Recognition of a phage XkdN-like protein by a helical minibinder

An arginine projects from one helix of the phage XkdN-like protein, offering a binder both a positive charge to pair with and a long aliphatic stem to lie against. The same helix presents a methionine, serines and lysines. The site continues across a loop rich in aspartate and onto a C-terminal helix, where a leucine and alanines sit among charged residues. All structures and outcomes described here come from computation, and none has been measured.

The target sequence is MTASVSDFLLENVESPVKHEQVKFKRFKSPFEIKSLNMKEISSLRKEATRRVLNKKTHQYENDTDQDKFSGLVMERAVVSPSLNNEELQKSYGCIADPSGLLQTMLTAGEYSELSDRVMEICGLNDDSDDAEVLKDEAKN

The starting binder, 74 residues long, is GEEISFSLLEKFPQYNNIREIVRDPELRKAFFEWLRENGLELPEDMSRSSVMNLVFDFAMYLYDTYEEERARRQ

Structure prediction before any mutation:
């Protein structure tokens, strides 16, 4: 008997969402981040992407604005503090600008650390050699 | 090359990590089949970013295909 589809219904599976706290010395409370599922990531990537024709290879390639994509992921992944909180936004002068708020709150090093942690729990980080491994295998 | 089986499609949501497409031999094989089916290549001078965008495109294809097949089997 094959696995029942009911084993995969939302009500019958544990939450896939991972949570992590990231503590920075300057803040009394840690930041809290969550993982995003593939549907959320796909939606954010599509928002940051356009297709272009590579004239050398005659292939369409996705032209993803990595800064825009990263910013969208950070906005969705940071659950504490709430970047949509009006009092917080006013405190930093970043009204209705969650991405700008986060970048204003954190030093460059803090932002980089938080981003690394977000990408890791979302499964978006890759090995530096992955692309070369794939290109080498394609030749065989 | 073979079309992607439902058992292989089920593996991808369990990983929830695009890095596993490079590391899992079955997913990697399916990626190359998908490239071939779509007339795509990985030339030597393709940038790391462009290669990984293709991996991401394949991941989205897997997710969409899994959702369609799961719905069909209900």
């Amino acid at each position: 008997m094959t696995a029942s589809v009911s084993d995969f219904l939302l009500e019958n599976v544990e939450s896939p969402v991972k949570h992590e706290q990231v503590k920075f010395k300057r803040f009394k409370s840690p930041f809290e981040i969550k993982s995003l599922n593939m549907k959320e990531i796909s939606s954010l990537r599509k928002e940051a992407t356009r297709r272009v024709l590579n004239k050398k290879t005659h292939q369409y390639e996705n032209d993803t604005d990595q800064d825009k994509f990263s910013g969208l992921v950070m906005e969705r992944a940071v659950v504490s503090p709430s970047l949509n909180n009006e009092e917080l936004q006013k405190s930093y002068g970043c009204i209705a600008d969650p991405s700008g708020l986060l970048q204003t709150m954190l030093t460059a090093g803090e932002y980089s650390e938080l981003s690394d942690r977000v990408m890791e729990i979302c499964g978006l980080n890759d090995d530096s050699d992955d692309a070369e491994v794939l290109k080498d295998e394609a030749k065989n | 090359g073979e079309e992607i089986s439902f058992s292989l499609l089920e593996k991808f949501p369990q990983y929830n990590n695009i890095r596993e497409i490079v590391r899992d031999p079955e997913l990697r094989k399916a990626f190359f089949e998908w490239l071939r089916e779509n007339g795509l290549e990985l030339p030597e001078d393709m940038s790391r970013s462009s290669v990984m965008n293709l991996v991401f495109d394949f991941a989205m294809y897997l997710y969409d295909t899994y959702e369609e097949e799961r719905a069909r089997r209900q």

The binder's long fourth helix runs past target M38, S42 and that arginine, R45, while its second and third helices gather around target L134. Each mutant is compared with the parent, meaning the best design up to that point.

Judged against the parent, the F56L mutant's predicted hold on the target is firmer. In the binder's fourth helix, F56 lies against target I41, R45 and L124. Leucine keeps R45 and L124, gives up I41 and reaches F69, and the pose shifts. Binder R19 now hydrogen bonds to target N125, and binder R23 and D64 form salt bridges with target D130 and K46, respectively. The smaller, branched side chain may let the helix seat more comfortably. F56L is carried forward.

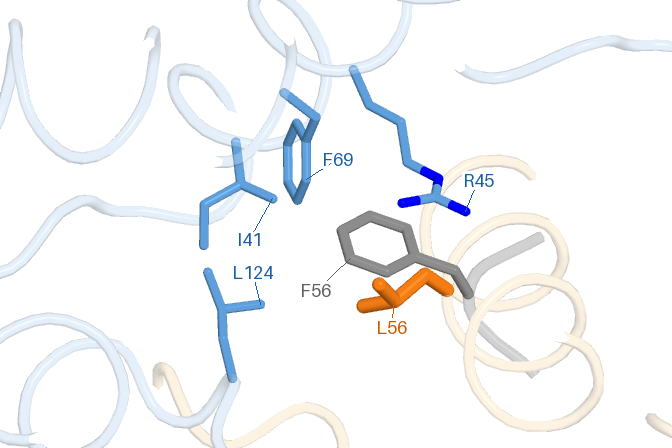
F56L among target I41, R45, F69 and L124, with the old side chain in gray, the new one in orange and target residues in blue. Dashes in these pictures mark polar contacts in a single prediction; some don't hold up in repeat predictions, and the text doesn't count them.

In the N17Q/A59W/D64Y mutant, the binder's predicted hold is much weaker, and no reliable bound arrangement emerges. In the parent, loop residue N17 only grazes target G123, and A59 of the fourth helix only grazes target M38. Binder D64 pairs with target K46. Tyrosine removes that charge pairing, and tryptophan may be too large for the alanine's place, but the effects cannot be separated.

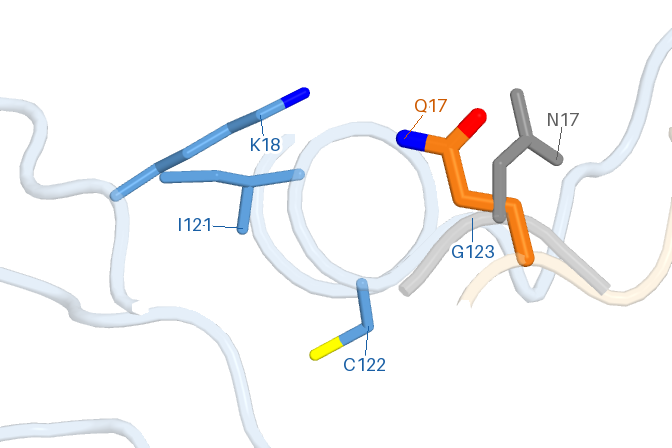
N17Q beside target K18, I121, C122 and G123.

Modelling indicates that R28E/F32L/D57E severely weakens the interface, leaving the binder without a convincing position. R28 and F32, in the binder's third helix, both rest on target L134 and E137, and R28 forms a salt bridge with E137. Glutamate here would face a like charge, while leucine offers less surface than phenylalanine. D57E keeps the charge that pairs with target R45 but extends its reach. Any of these could contribute.

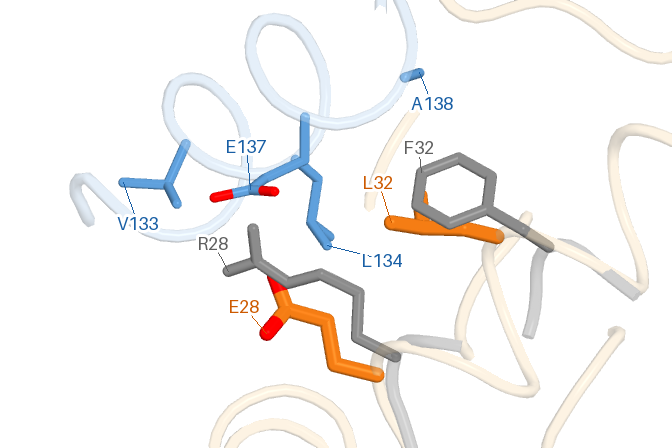
R28E and F32L near target V133, L134, E137 and A138.

For I18K, the predicted effect on binding is strongly unfavorable. I18, in the binder's second helix, nestles against target M38 and L124, and with lysine the complex can no longer be placed with confidence. The likely cause is a charge forced between nonpolar side chains, where it would shed water without finding a partner.

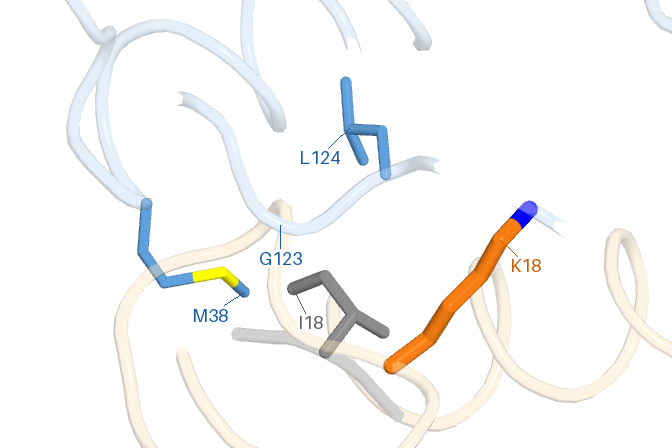
I18K laid onto the parent's pose, with target M38, G123 and L124.

Compared with the parent, E44R/S49R/M60V is predicted to grip the target more firmly. Binder loop residue 44 keeps its backbone hydrogen bond to target K135, but its salt bridge moves from target K139 to D136. In the fourth helix, S49 has no lasting contact, whereas R49 lies along target D126 and pairs with it. M60 only brushes target S42 and R45, while V60 packs against R45 and K46. Binder P13 and Y15 also gain backbone hydrogen bonds to target K39 and M38, respectively. Added positive charge plausibly suits this acidic region, although no substitution can be credited alone. All three pass into the new parent.

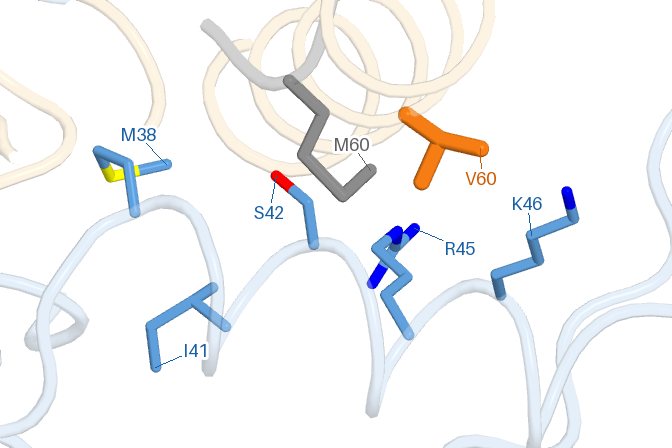
M60V alongside target M38, I41, S42, R45 and K46.

In the L56F mutant, the modelled hold on the target is weaker. The restored phenylalanine touches target R45 and L124 but misses F69, which leucine reaches. Binder R44 also loses its salt bridge with target D136 and ends up near the like charge of K139, though binder R19 gains a bridge to target D127. The preference for leucine thus appears in two backgrounds, suggesting that shape matters more here than nonpolar bulk. L56 stays.

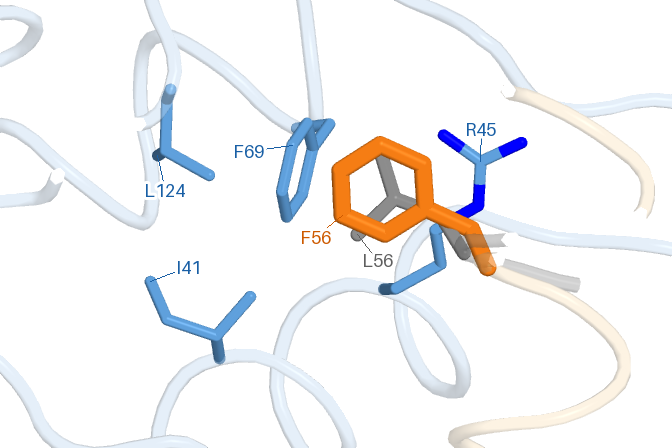
L56F with target I41, R45, F69 and L124.

The model has D57Y weakening the interface greatly, with no dependable pose remaining. D57, in the binder's fourth helix, forms a salt bridge with target R45, whose side chain is also flanked by binder L56 and V60. Tyrosine removes the countercharge and adds a large ring, and either change could be responsible.

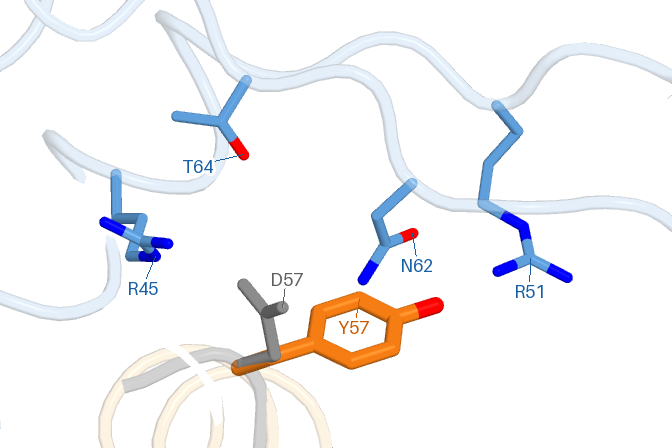
D57Y laid onto the parent's pose, near target R45, R51, N62 and T64.

F31Y is computed to be about neutral for binding. In the binder's third helix, either ring rests on target L134, and the added hydroxyl finds no new target partner. The ring itself seems to supply what this contact needs. The parent keeps F31.

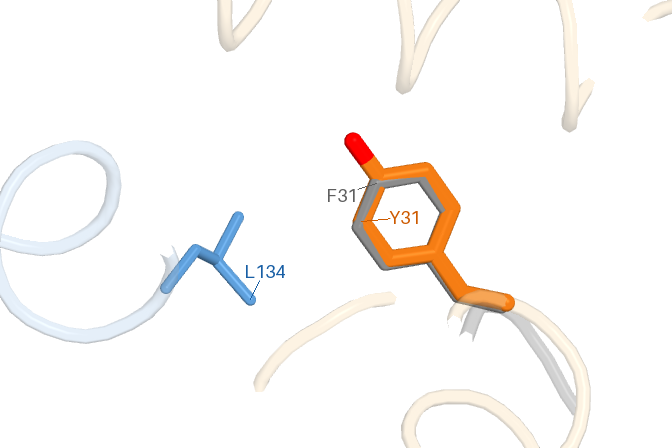
F31Y next to target L134.

Set against the parent, Y15V/I18Q/P43W has a looser predicted hold. Binder Y15 lies on target M38 and bonds to its backbone, whereas valine touches N37 instead. Glutamine at binder position 18 likewise leaves M38, contacting target L124, and binder P13 loses its contacts with target K39. Tryptophan at loop position 43 spreads over target L134, K135 and A138, where proline scarcely meets K135. Uncovering M38 may cost more than this new surface returns, but the substitutions are not tested separately.

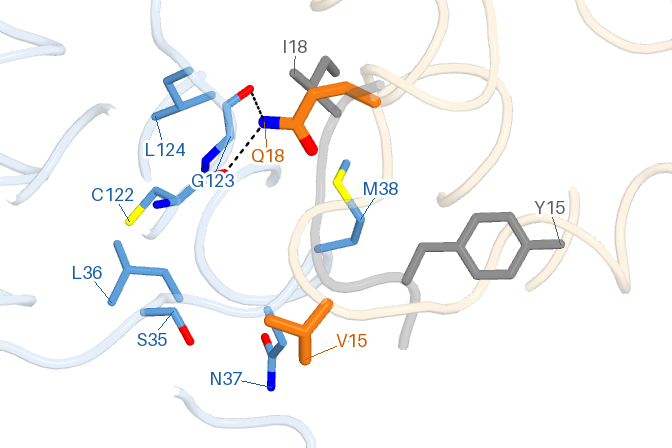
Y15V and I18Q around target N37, M38, G123 and L124.

With Y63R, the binder's hold is expected to be weaker. Y63 sits in the fourth helix against target S42. Arginine keeps that contact and adds a hydrogen bond to target S43, yet the backbone bonds from binder P13 and Y15 to target K39 and M38 disappear. A positive charge may be ill suited to a helix face that already carries K39 and K46, and a local gain need not improve the whole interface.

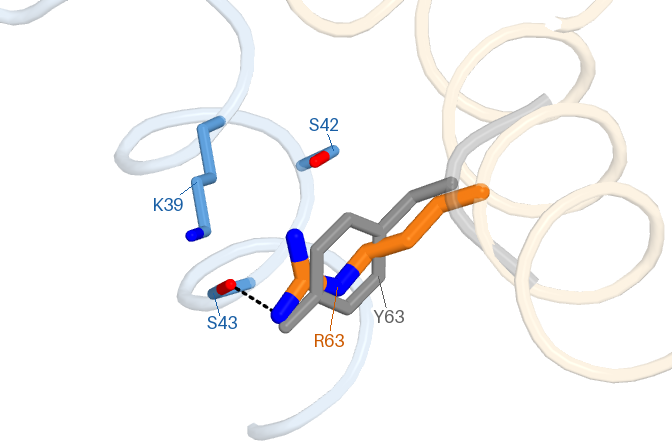
Y63R facing target K39, S42 and S43.

According to the model, I21P/V22K/R44Q badly weakens the interface, and no credible complex results. In the parent's second helix, I21 contacts target M38 and V22 contacts target D130 and L134. Proline could disrupt that helix, lysine puts a charge next to a leucine, and glutamine cannot keep the salt bridge from binder R44 to target D136. Their individual shares are unknown.

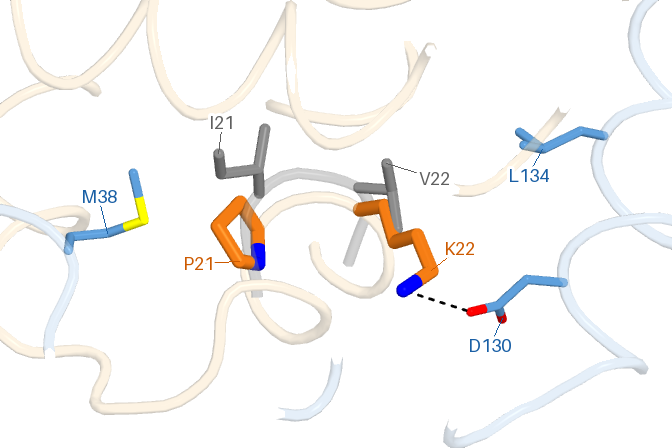
I21P and V22K near target M38, D130 and L134.

The predicted verdict on D57S is strongly unfavorable, with the binder's placement left uncertain. Serine is small, so crowding cannot readily explain this result. What it shares with tyrosine at this position is the loss of negative charge, which points to the salt bridge with target R45 as an anchor.

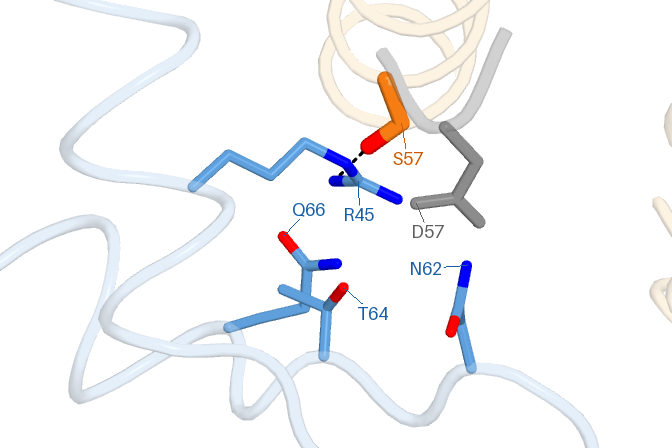
D57S with target R45, N62, T64 and Q66.

Relative to the parent, the R48W mutant's computed hold is neither clearly firmer nor looser. R48, early in the binder's fourth helix, pairs with target E132, bonds to the backbone of D127 and touches A131. Tryptophan bonds instead to the backbone of target N125 and covers D126, D127, D130 and A131. Meanwhile binder R44 loses its links to target K135 and D136. Broader packing appears to offset the lost polar interactions, and R48 is retained.

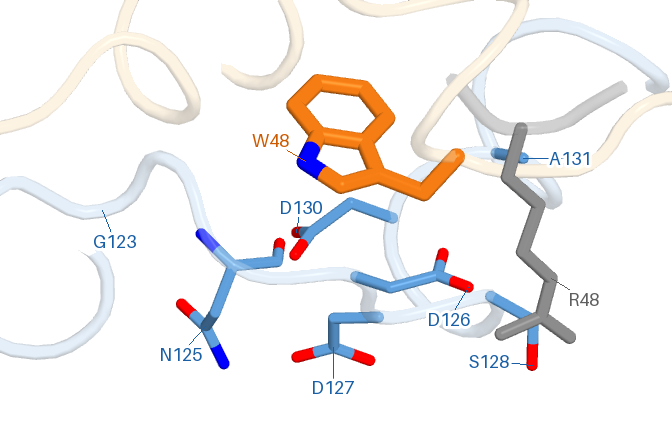
R48W by target N125, D126, D127, D130 and A131.

In the L27M mutant, the predicted hold on the target is stronger. Neither residue at this position in the binder's third helix makes a persistent target contact. Elsewhere, binder F12, V60 and Y63 gain packing against target K39, S42 and K46, respectively, while binder P13 loses its backbone bond to K39 and binder R19 its packing on D130. The contacts do not directly explain the gain, which may reflect an adjustment within the binder. M27 joins the parent.

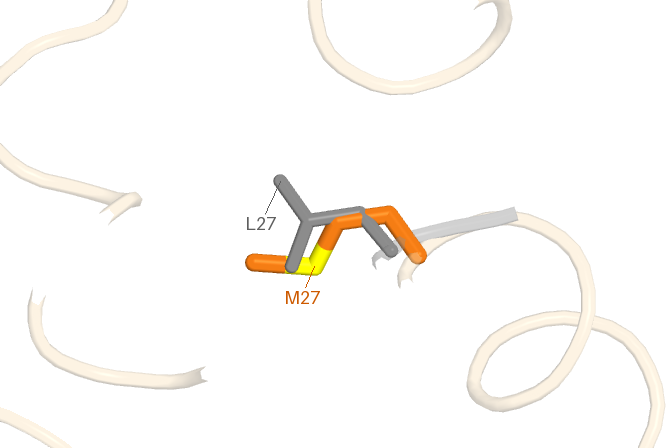
L27M, with no target residue close enough to be drawn.

The calculation shows R19H weakening the interface sharply, and it settles on no trustworthy pose. From the binder's second helix, R19 hydrogen bonds to target N125, lies against S128 and forms salt bridges with D127 and D130. Histidine is shorter and mostly uncharged at neutral pH, so it probably can neither span this acidic stretch nor complement its charge.

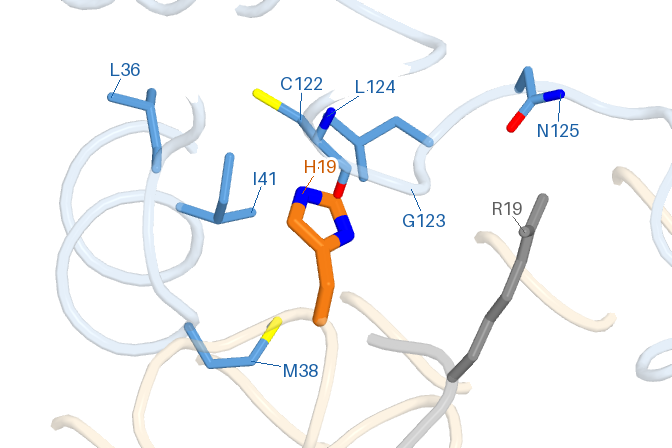
R19H laid onto the parent's pose, near target M38, G123, L124 and N125.

For A59T, the computed effect on binding is favorable. A59, in the binder's fourth helix, hydrogen bonds to target S42 through its backbone. Threonine keeps that bond, adds a side-chain bond to S42 and packs against target M38. Its hydroxyl and methyl groups seem well matched to a serine beside a methionine. The gain comes even though binder R19 loses its bridge to target D130, and binder R28 and L56 lose packing on target E137 and L124. T59 is kept.

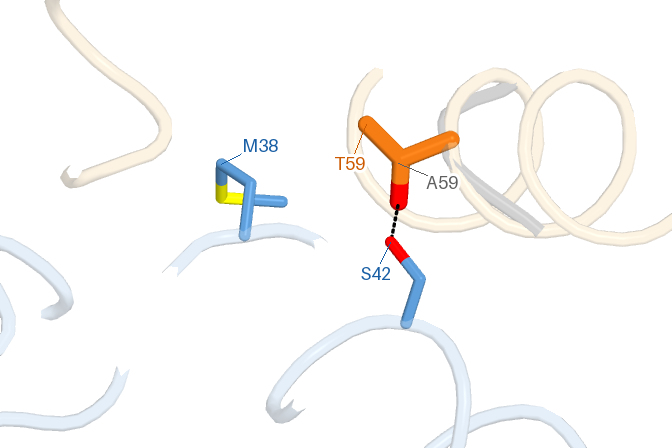
A59T between target M38 and S42.

The best design overall carries L27M/E44R/S49R/F56L/A59T/M60V. It is predicted to bind far better than the starting design, through a confidently modelled interface.

Its sequence is GEEISFSLLEKFPQYNNIREIVRDPEMRKAFFEWLRENGLELPRDMSRRSVMNLVLDFTVYLYDTYEEERARRQ

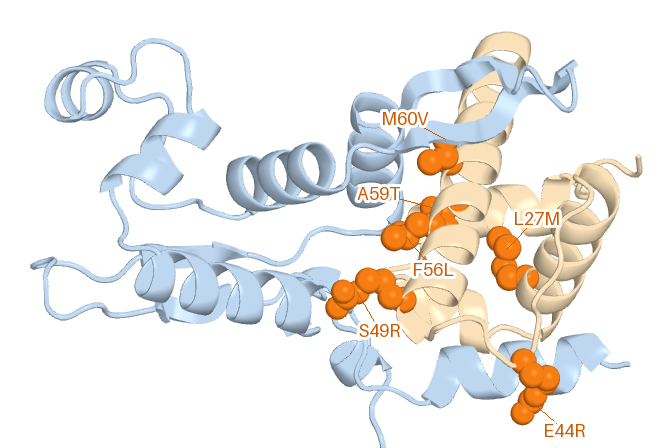
The final complex, with the target in pale blue, the binder in pale orange and the side chains that differ from the start as orange spheres.

The predictions favor a binder that meets target R45 with aspartate at position 57 and flanks it with compact nonpolar residues, leucine at 56 and, in the combination tested, valine at 60. They favor nonpolar cover for target M38, supplied by binder F12, Y15, I18 and I21, with threonine at 59 linking M38 to S42. Target L134 is enclosed by binder V22, F31, F32, L42 and V51, and tyrosine serves about as well at 31. The target's acidic loop and C-terminal helix are met by arginines, with the clearest evidence at binder position 19 and further salt bridges from 23, 28, 44, 48 and 49. Of these, position 48 also accepts tryptophan. Away from the interface, methionine is preferred to leucine at binder position 27.

The same predictions argue against neutralizing binder D57, replacing R19 with histidine, returning phenylalanine to position 56, or placing positive charge at position 18, against the target's nonpolar patch, or at position 63, facing its lysine-bearing helix.